Editing an antibody against an iron-only hydrogenase system regulator

The starting design is an antibody Fv whose heavy and light chains sit together on a largely helical patch of the target, an iron-only hydrogenase system regulator from Anaerofustis (possibly a single domain of it). All structures and binding effects described here come from computation, and none has been measured.

Target: MRIAVVSMVLDDPTSVQKEVNEVIGSYKDIIKGRMGVPLPDEDVSIISIAVVGEVDMINAFTGRLGKIPNVQVKTSFSKKEI

Starting design: VH: QVQLQESGPGLVKPSETLSLTCTVSGGSMSDKDIIWTWIRQSPGKGLEWIGHIHADGFTIYNPSLKSRLTISIDTSKTQFSLKLSSVTAADTAIYYCVRRLFSDKPGIWGQGTMVTVSS VL: DIQMTQSPSSLSASVGDRVTITCQASQDVVDFLNWYQQKPGKAPKLLIYDASKLQTGVPSRFSGSGSGTDFTFTISSLQPEDIATYFCQHIVTPLWAFGGGTKVEIK

The predicted pose of the binder on its target:
């Protein structure tokens, strides 16, 4: 089991927010917390998600997010293993 | 015990489509935590990851092959497949199918099948 | 895309020698790095996962170390049965990549 933060930047969030939320919902078992910051004047949203899971499951989650147009995804892993 | 076996033509003509099937025995393919993978190895070269498919049909492809590549899954037949269009001699390789469960570190590899692209 | 650079591409050593192979990632892969052994005509076999963890049933003469971008695989005392090609692989992202391989031979 690994600990990570999945960070997303959504360009044009109204066009992609539903699909992003559907992917997040399908991976709820690895999600420990979520923070979102809308920047409506810039037409951007930022989402950070704390996850705990096996690396392959986290990669499945981020792989699905990264295929969504206008969504940039980065993962930061803790060096600690649980 | 789960076993994987690659099958398909060993010889494919240039510009045609390479088509392979991996048949899975001793287990189901419906587990969302399993990644079904194609990997190839060119003669004299290292291993190259081709792509993944999940039980629900979601795919991730190697960007270098993406424009020519289709991976498909049929969980009712316990099979997943590879199609690579417009092949050249550079696509001559041993093709492996691999099952990776996130809790099973080594994965399960097929024995590999040699595909030669030649006139 | 993360690229893996493995060196050397080949080496020859005597039985009992210490053998060292390196792998360098173009970006931080944390410790999500595997080492495989491949004998002729066979599929690769996992030896080391998570940079330094020995897979069940693998002899203790095999070891791995490193984190981030620089990784080392070591055979402490080369045996005749260790003639093989060795590969590193990262899995830190969904886009997996392998090193180019190192062919190990006995003098």
């Amino acid at each position: 089991m690994r600990i990570a933060v999945v960070s997303m930047v959504l360009d044009d969030p109204t066009s992609v927010q539903k699909e992003v939320n559907e992917v997040i919902g399908s991976y709820k078992d690895i999600i420990k917390g979520r923070m979102g910051v809308p920047l409506p004047d810039e037409d951007v949203s930022i989402i950070s998600i704390a996850v705990v899971g096996e690396v392959d499951m986290i990669n499945a989650f981020t792989g699905r997010l990264g295929k969504i147009p206008n969504v940039q995804v980065k993962t930061s892993f803790s060096k600690k293993e649980i | 015990q789960v076993q994987l076996q690659e099958s398909g033509p060993g010889l494919v003509k240039p510009s045609e489509t390479l088509s392979l099937t991996c048949t899975v025995s001793g287990g189901s393919m419906s587990d969302k935590d399993i990644i079904w993978t194609w990997i190839r190895q060119s003669p004299g070269k290292g291993l190259e990851w081709i792509g993944h498919i999940h039980a629900d049909g979601f795919t991730i492809y190697n960007p270098s092959l993406k424009s020519r590549l289709t991976i498909s899954i049929d969980t009712s037949k316990t099979q997943f497949s590879l199609k690579l269009s417009s092949v050249t001699a550079a696509d001559t390789a041993i093709y492996y199918c691999v099952r990776r469960l996130f809790s099973d570190k080594p994965g399960i590899w097929g024995q590999g099948t040699m595909v030669t692209v030649s006139s | 895309d993360i690229q893996m650079t493995q060196s050397p591409s080949s080496l020859s050593a005597s039985v009992g020698d210490r053998v060292t192979i390196t792998c360098q990632a173009s970006q931080d892969v944390v410790d999500f790095l595997n080492w495989y052994q491949q004998k002729p005509g066979k599929a690769p076999k996992l030896l080391i996962y998570d940079a330094s963890k020995l897979q069940t049933g693998v002899p203790s003469r095999f070891s791995g170390s490193g984190s981030g971008t620089d990784f080392t695989f070591t055979i402490s005392s080369l045996q005749p049965e260790d003639i093989a090609t060795y590969f590193c692989q990262h899995i830190v992202t969904p886009l997996w990549a392998f090193g180019g391989g190192t062919k190990v031979e006995i003098k």

Numbering runs sequentially along each chain, and antibody residues are marked heavy or light. The heavy chain lies along the target helix that carries D56, A60, G63, R64 and K67. The light chain meets N59 on that helix and reaches across to target R2, F77 and E81. Each trial edits the template, meaning the best design so far, and is compared with it.

1. What happens with light F32->W in CDR-L1 and light P94->G in CDR-L3? Predicted affinity decreases sharply, and the variant has no reliable pose. In the template, light F32 rests against target R2, V55 and F77, and light P94 against N59 and G63. Tryptophan may crowd the first site and glycine may loosen the loop at the second, but their effects cannot be separated.

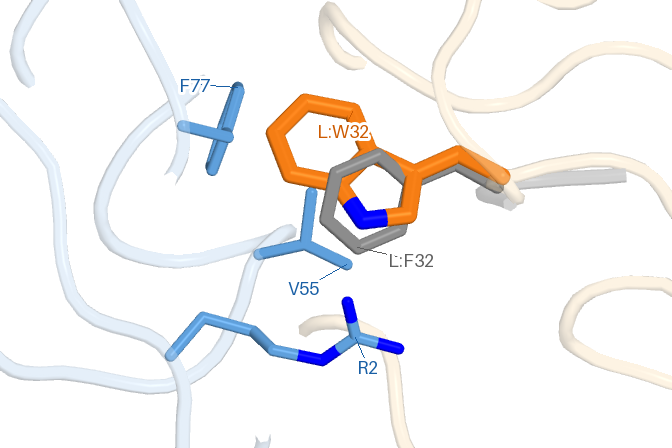
Light F32->W laid onto the template's pose near target R2, V55 and F77, with the old side chain gray, the new one orange and the target's residues blue. The close-ups each come from a single predicted structure, whose polar contacts are dashed; the text goes by what most predictions agree on, which may be fewer bonds.

2. How do heavy D56->E in CDR-H2 and light D31->E in CDR-L1 fare? The pair is predicted to be very harmful. The aspartates form salt bridges with target R64 and R2, respectively. Glutamate keeps the charge but reaches one carbon farther, which could misalign either bridge, though the modelled complex is too uncertain to tell.

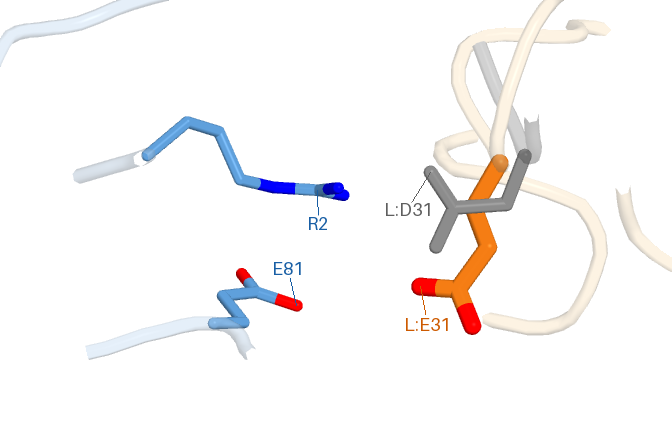
Light D31->E laid onto the template's pose near target R2 and E81.

3. What if heavy D56->E is combined with heavy R100->Y in CDR-H3? This is a far poorer predicted binder, with no dependable placement. Heavy R100 lies against target D56 and pairs with its charge, which neutral tyrosine cannot do. The bridge to target R64 is altered too, so either edit could be responsible.

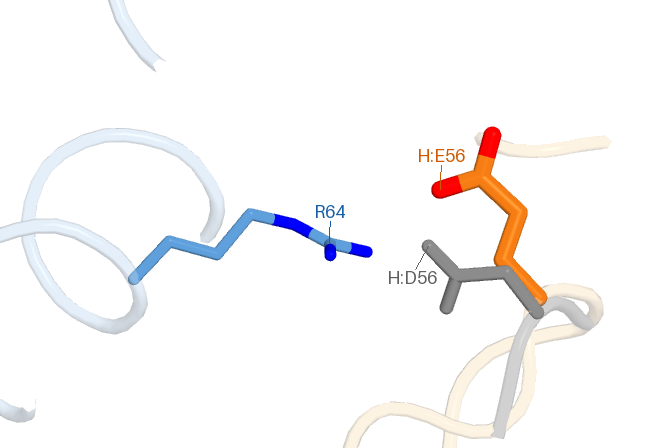
Heavy D56->E laid onto the template's pose near target R64.

4. What does heavy D56->L do alone? Predicted affinity decreases steeply, and the pose becomes uncertain. Leucine is close to aspartate in size but cannot form its salt bridge with target R64. This single edit suggests that the position needs a negative charge.

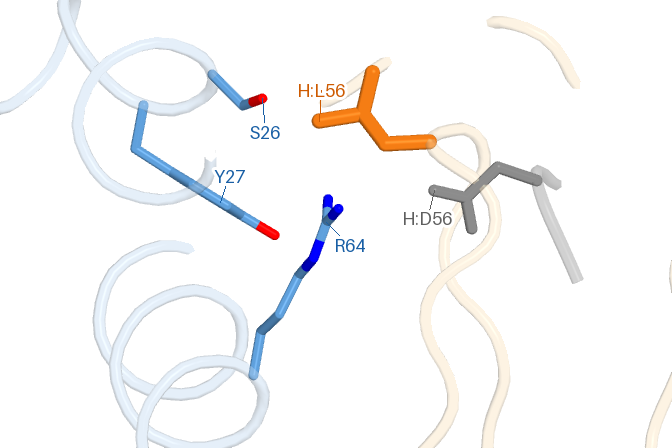
Heavy D56->L with target S26, Y27 and R64.

5. What follows from heavy R100->E? The edit is predicted to be severely harmful, leaving no trustworthy pose. It puts an acid where arginine formed a salt bridge with target D56, so attraction probably gives way to repulsion.

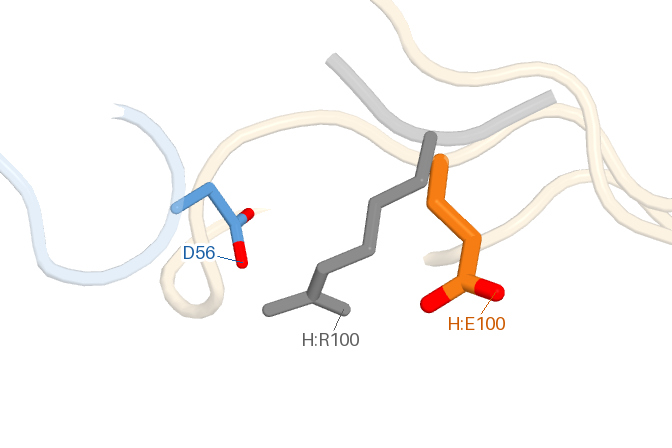
Heavy R100->E laid onto the template's pose near target D56.

6. How does heavy F58->H in CDR-H2 turn out? It makes a much poorer predicted binder that cannot be placed with confidence. Phenylalanine covers target G63, R64 and K67, where glycine leaves the helix surface open between two long side chains. Histidine is smaller and more polar, and probably covers this patch less well.

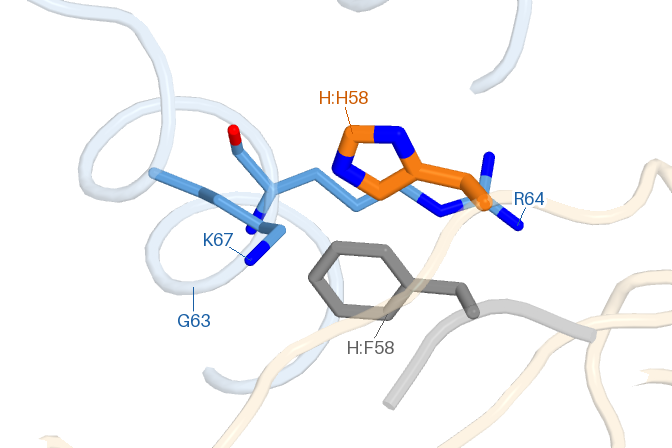
Heavy F58->H with target G63, R64 and K67.

7. What comes of heavy I35->V in CDR-H1 with heavy K105->L in CDR-H3? Predicted affinity decreases greatly, and no clear pose emerges. Heavy I35 touches target D56, while heavy K105 forms a salt bridge with target E54. Valine trims the packing surface and leucine removes the charge, and either loss may matter.

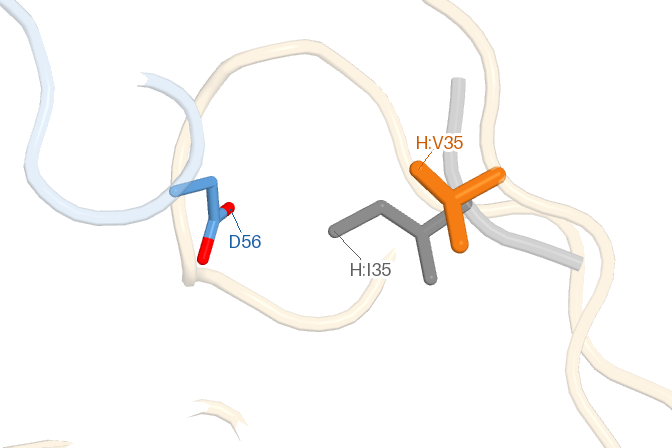
Heavy I35->V laid onto the template's pose near target D56.

8. What is the effect of light V92->T in CDR-L3? It is predicted to be harmless but no real help, so the template stays. Threonine resembles valine in shape and still sits against target F77, which apparently tolerates a nearby hydroxyl. Light V30 also comes into contact with F77, while heavy H54 leaves target A60.

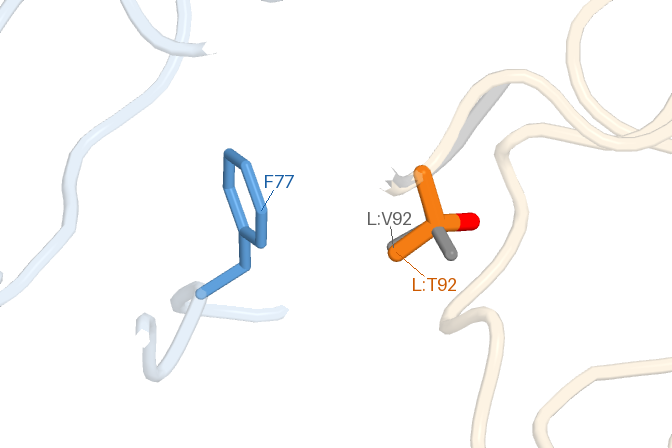
Light V92->T with target F77.

9. How does the design respond to heavy H54->S in CDR-H2 and light F32->Y? It becomes a far poorer predicted binder without a credible pose. Serine may be too short to replace histidine against target A60, and tyrosine adds a hydroxyl to the ring lying by target R2, V55 and F77. Neither edit can be singled out.

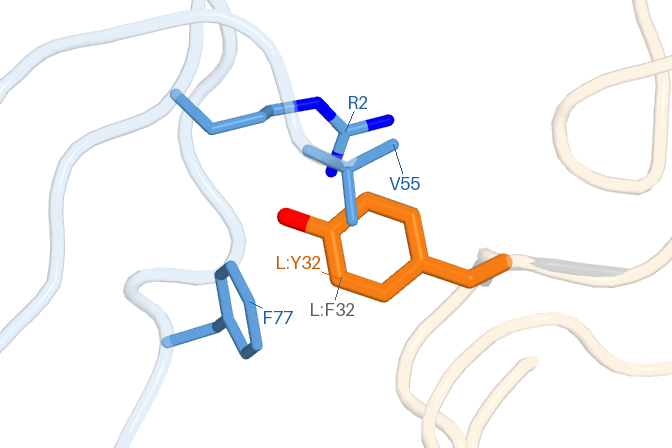
Light F32->Y laid onto the template's pose near target R2, V55 and F77.

10. What about heavy A55->S in CDR-H2 with light F32->L? Predicted affinity increases, and both edits enter the template. Leucine keeps the hydrophobic contacts with target V55 and F77 but no longer presses on R2. Heavy position 55 has no lasting target contact before or after. A smaller side chain may fit the light-chain site better, though an indirect benefit from serine is also possible.

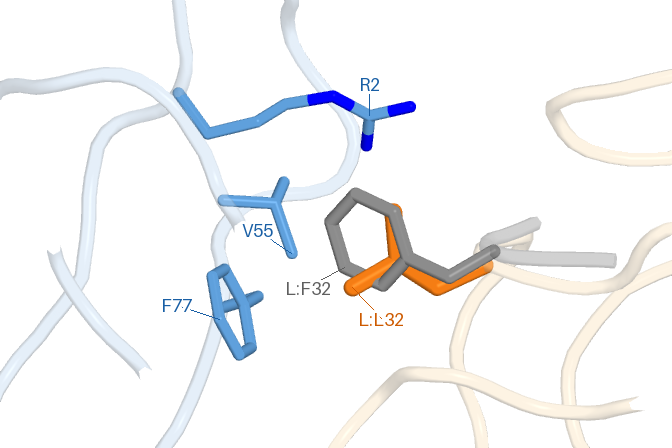
Light F32->L with target R2, V55 and F77.

11. Where do light T93->D and light P94->A, neighbors in CDR-L3, lead? Together they are predicted to be harmful. Aspartate preserves threonine's backbone hydrogen bond to target N59. Alanine still touches N59 but loses proline's contact with G63, and light V92 comes away from target F77. Thinner packing may explain the decline, although the new charge could contribute.

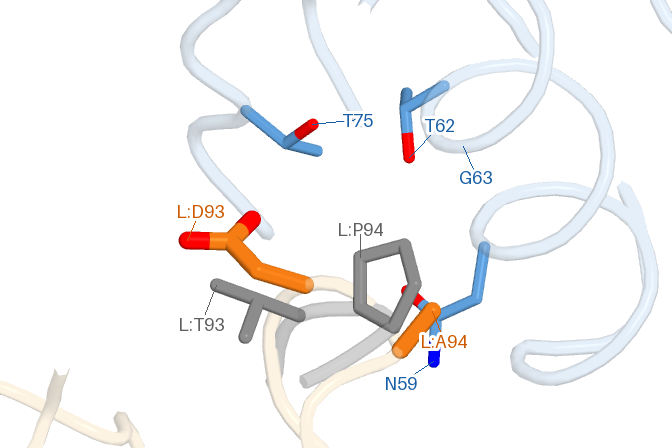
Light P94->A and light T93->D with target N59, T62, G63 and T75.

12. What does heavy L101->T in CDR-H3 do? Predicted affinity is essentially unchanged, and the template is kept. Both side chains only graze target D56, so exchanging a hydrophobic residue for a polar one probably has little interface to disturb.

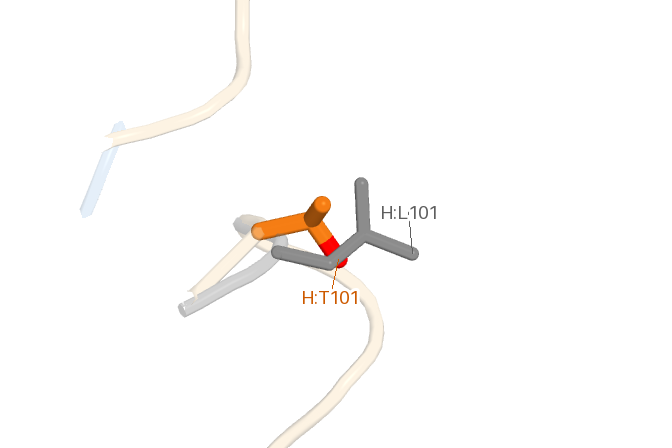
Heavy L101->T, with no target residue near enough to be drawn.

13. What results from heavy F58->A and light P94->K? This variant is a much poorer predicted binder, and its placement is unreliable. Both original residues rest on target G63. Alanine removes the ring that also spans target R64 and K67, while lysine puts a long, charged side chain where compact proline met N59. Either could unseat the antibody from the helix.

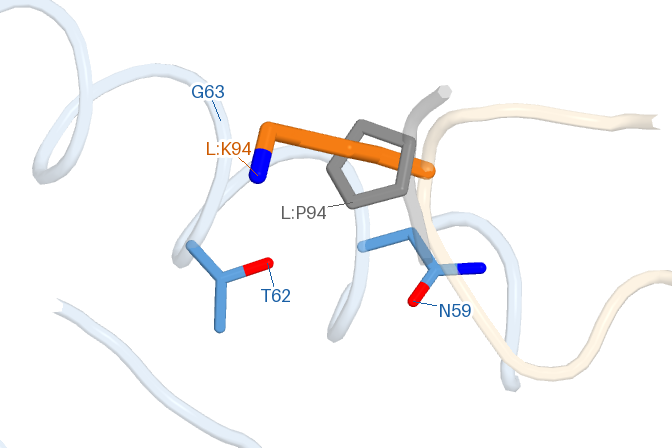
Light P94->K with target N59, T62 and G63.

14. What happens with heavy K32->P in CDR-H1 and light L32->F? The combination is predicted to be strongly harmful and yields no convincing pose. Heavy K32 has no persistent target contact, but proline could distort its loop. Phenylalanine returns bulk beside target V55 and F77. Since the starting design accommodates that ring, the reversal alone may not explain so large a loss.

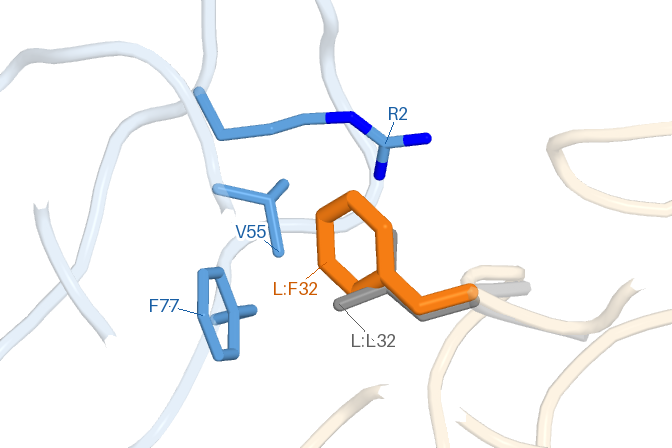
Light L32->F laid onto the template's pose near target R2, V55 and F77.

15. How do heavy F102->V in CDR-H3 and light D31->G perform? Predicted affinity decreases by a wide margin. Valine keeps phenylalanine's contacts with target D56 and M57 and adds E54, but heavy R100 stops packing against D56. Glycine gives up the salt bridge to target R2. Light V30 and L32 make new contacts with R2, and V30 with F77, yet these apparently cannot make up for the lost charge pair, the lost ring, or both.

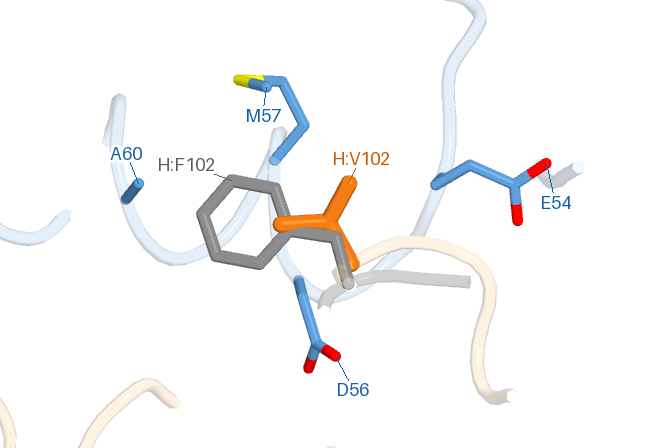
Heavy F102->V with target E54, D56, M57 and A60.

16. What is the result of heavy H54->L with light L95->E in CDR-L3? The pair is predicted to be helpful and is carried into the template. Histidine sits against target A60, whereas leucine only brushes A60 and R64. Light position 95 makes no regular target contact with either side chain. The contacts do not explain the gain or assign it to one edit.

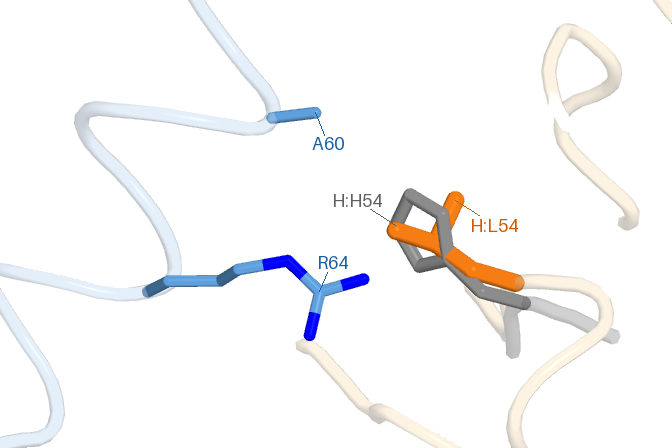
Heavy H54->L with target A60 and R64.

17. What do heavy F58->M and heavy S103->P in CDR-H3 bring? They give a far poorer predicted binder. Methionine touches only target R64, abandoning G63 and K67, and proline loses serine's contact with E54. Heavy F102 shifts from target D56 toward E54, while heavy D33 and I60 pick up M57 and G63. The result fits the earlier signs that this helix prefers a flat hydrophobic ring, though proline may also reshape CDR-H3.

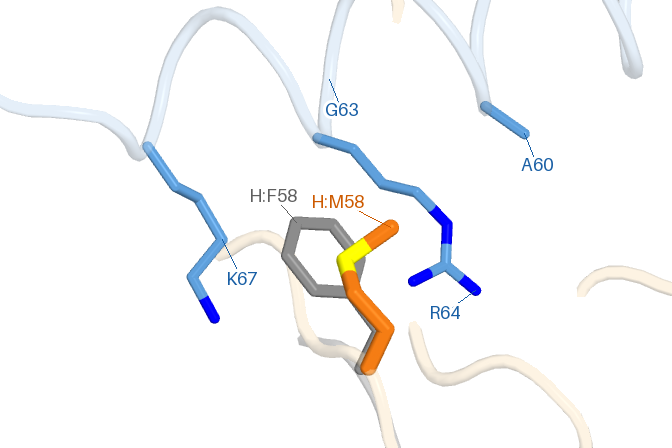
Heavy F58->M with target A60, G63, R64 and K67.

18. How does heavy R100->K fare? It makes a better predicted binder and becomes the template. Lysine keeps the salt bridge to target D56 without arginine's additional packing against it. Together with the tyrosine and glutamate variants, this suggests that the site needs a positive charge and accommodates the slimmer group more easily.

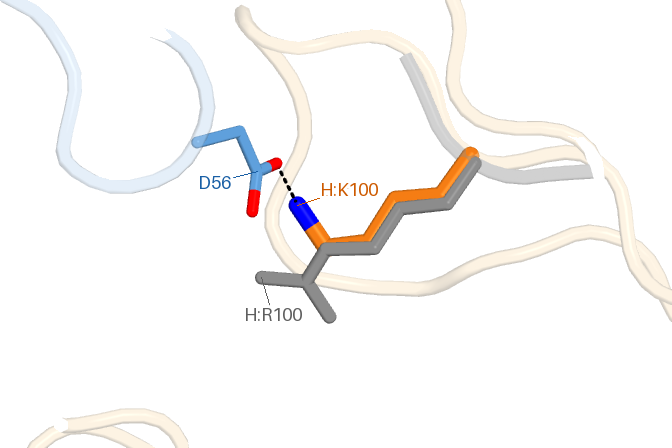
Heavy R100->K with target D56.

The best design overall comes from trial 18 and carries heavy H54->L, A55->S and R100->K, with light F32->L and L95->E. Its predicted affinity is far higher than the starting design's, and its interface is modelled with confidence.

Final design: VH: QVQLQESGPGLVKPSETLSLTCTVSGGSMSDKDIIWTWIRQSPGKGLEWIGHILSDGFTIYNPSLKSRLTISIDTSKTQFSLKLSSVTAADTAIYYCVRKLFSDKPGIWGQGTMVTVSS VL: DIQMTQSPSSLSASVGDRVTITCQASQDVVDLLNWYQQKPGKAPKLLIYDASKLQTGVPSRFSGSGSGTDFTFTISSLQPEDIATYFCQHIVTPEWAFGGGTKVEIK

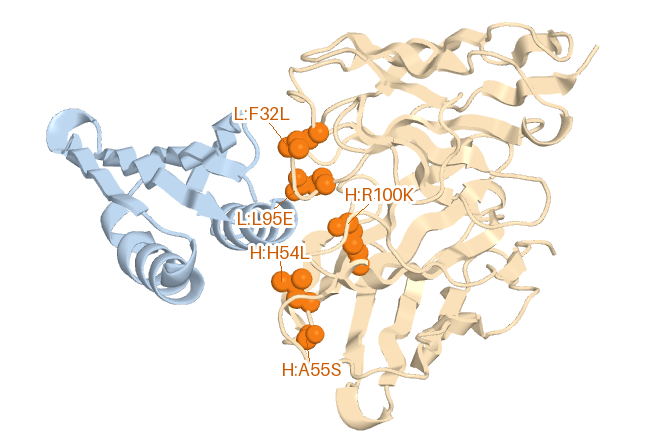
The whole final complex, with the target pale blue, the binder pale orange and side chains that differ from the start as orange spheres.

The predictions favor a binder that matches this target's charges and covers the surface between them closely. Single edits give the clearest evidence: a positive residue at heavy 100, preferably lysine, for target D56; aspartate at heavy 56 for target R64; and phenylalanine at heavy 58 across target G63, R64 and K67.

Paired edits give less certain support for leucine at light 32 against target V55 and F77, aspartate at light 31 facing R2, proline at light 94 against N59 and G63, and hydrophobic heavy I35 and F102 around target D56. The final model also has backbone hydrogen bonds from light I91 and T93 to target N59 and from heavy T59 to K67, along with salt bridges from light D50 to R2 and light K53 to E81. Light 92 and heavy 101 tolerate threonine.

The predictions weigh against removing or reversing the charges that face target D56 and R64, and against replacing the ring at heavy 58. Lengthening the aspartates at heavy 56 and light 31, putting larger aromatics at light 32 and replacing light P94 also look risky, although each is seen only alongside another edit.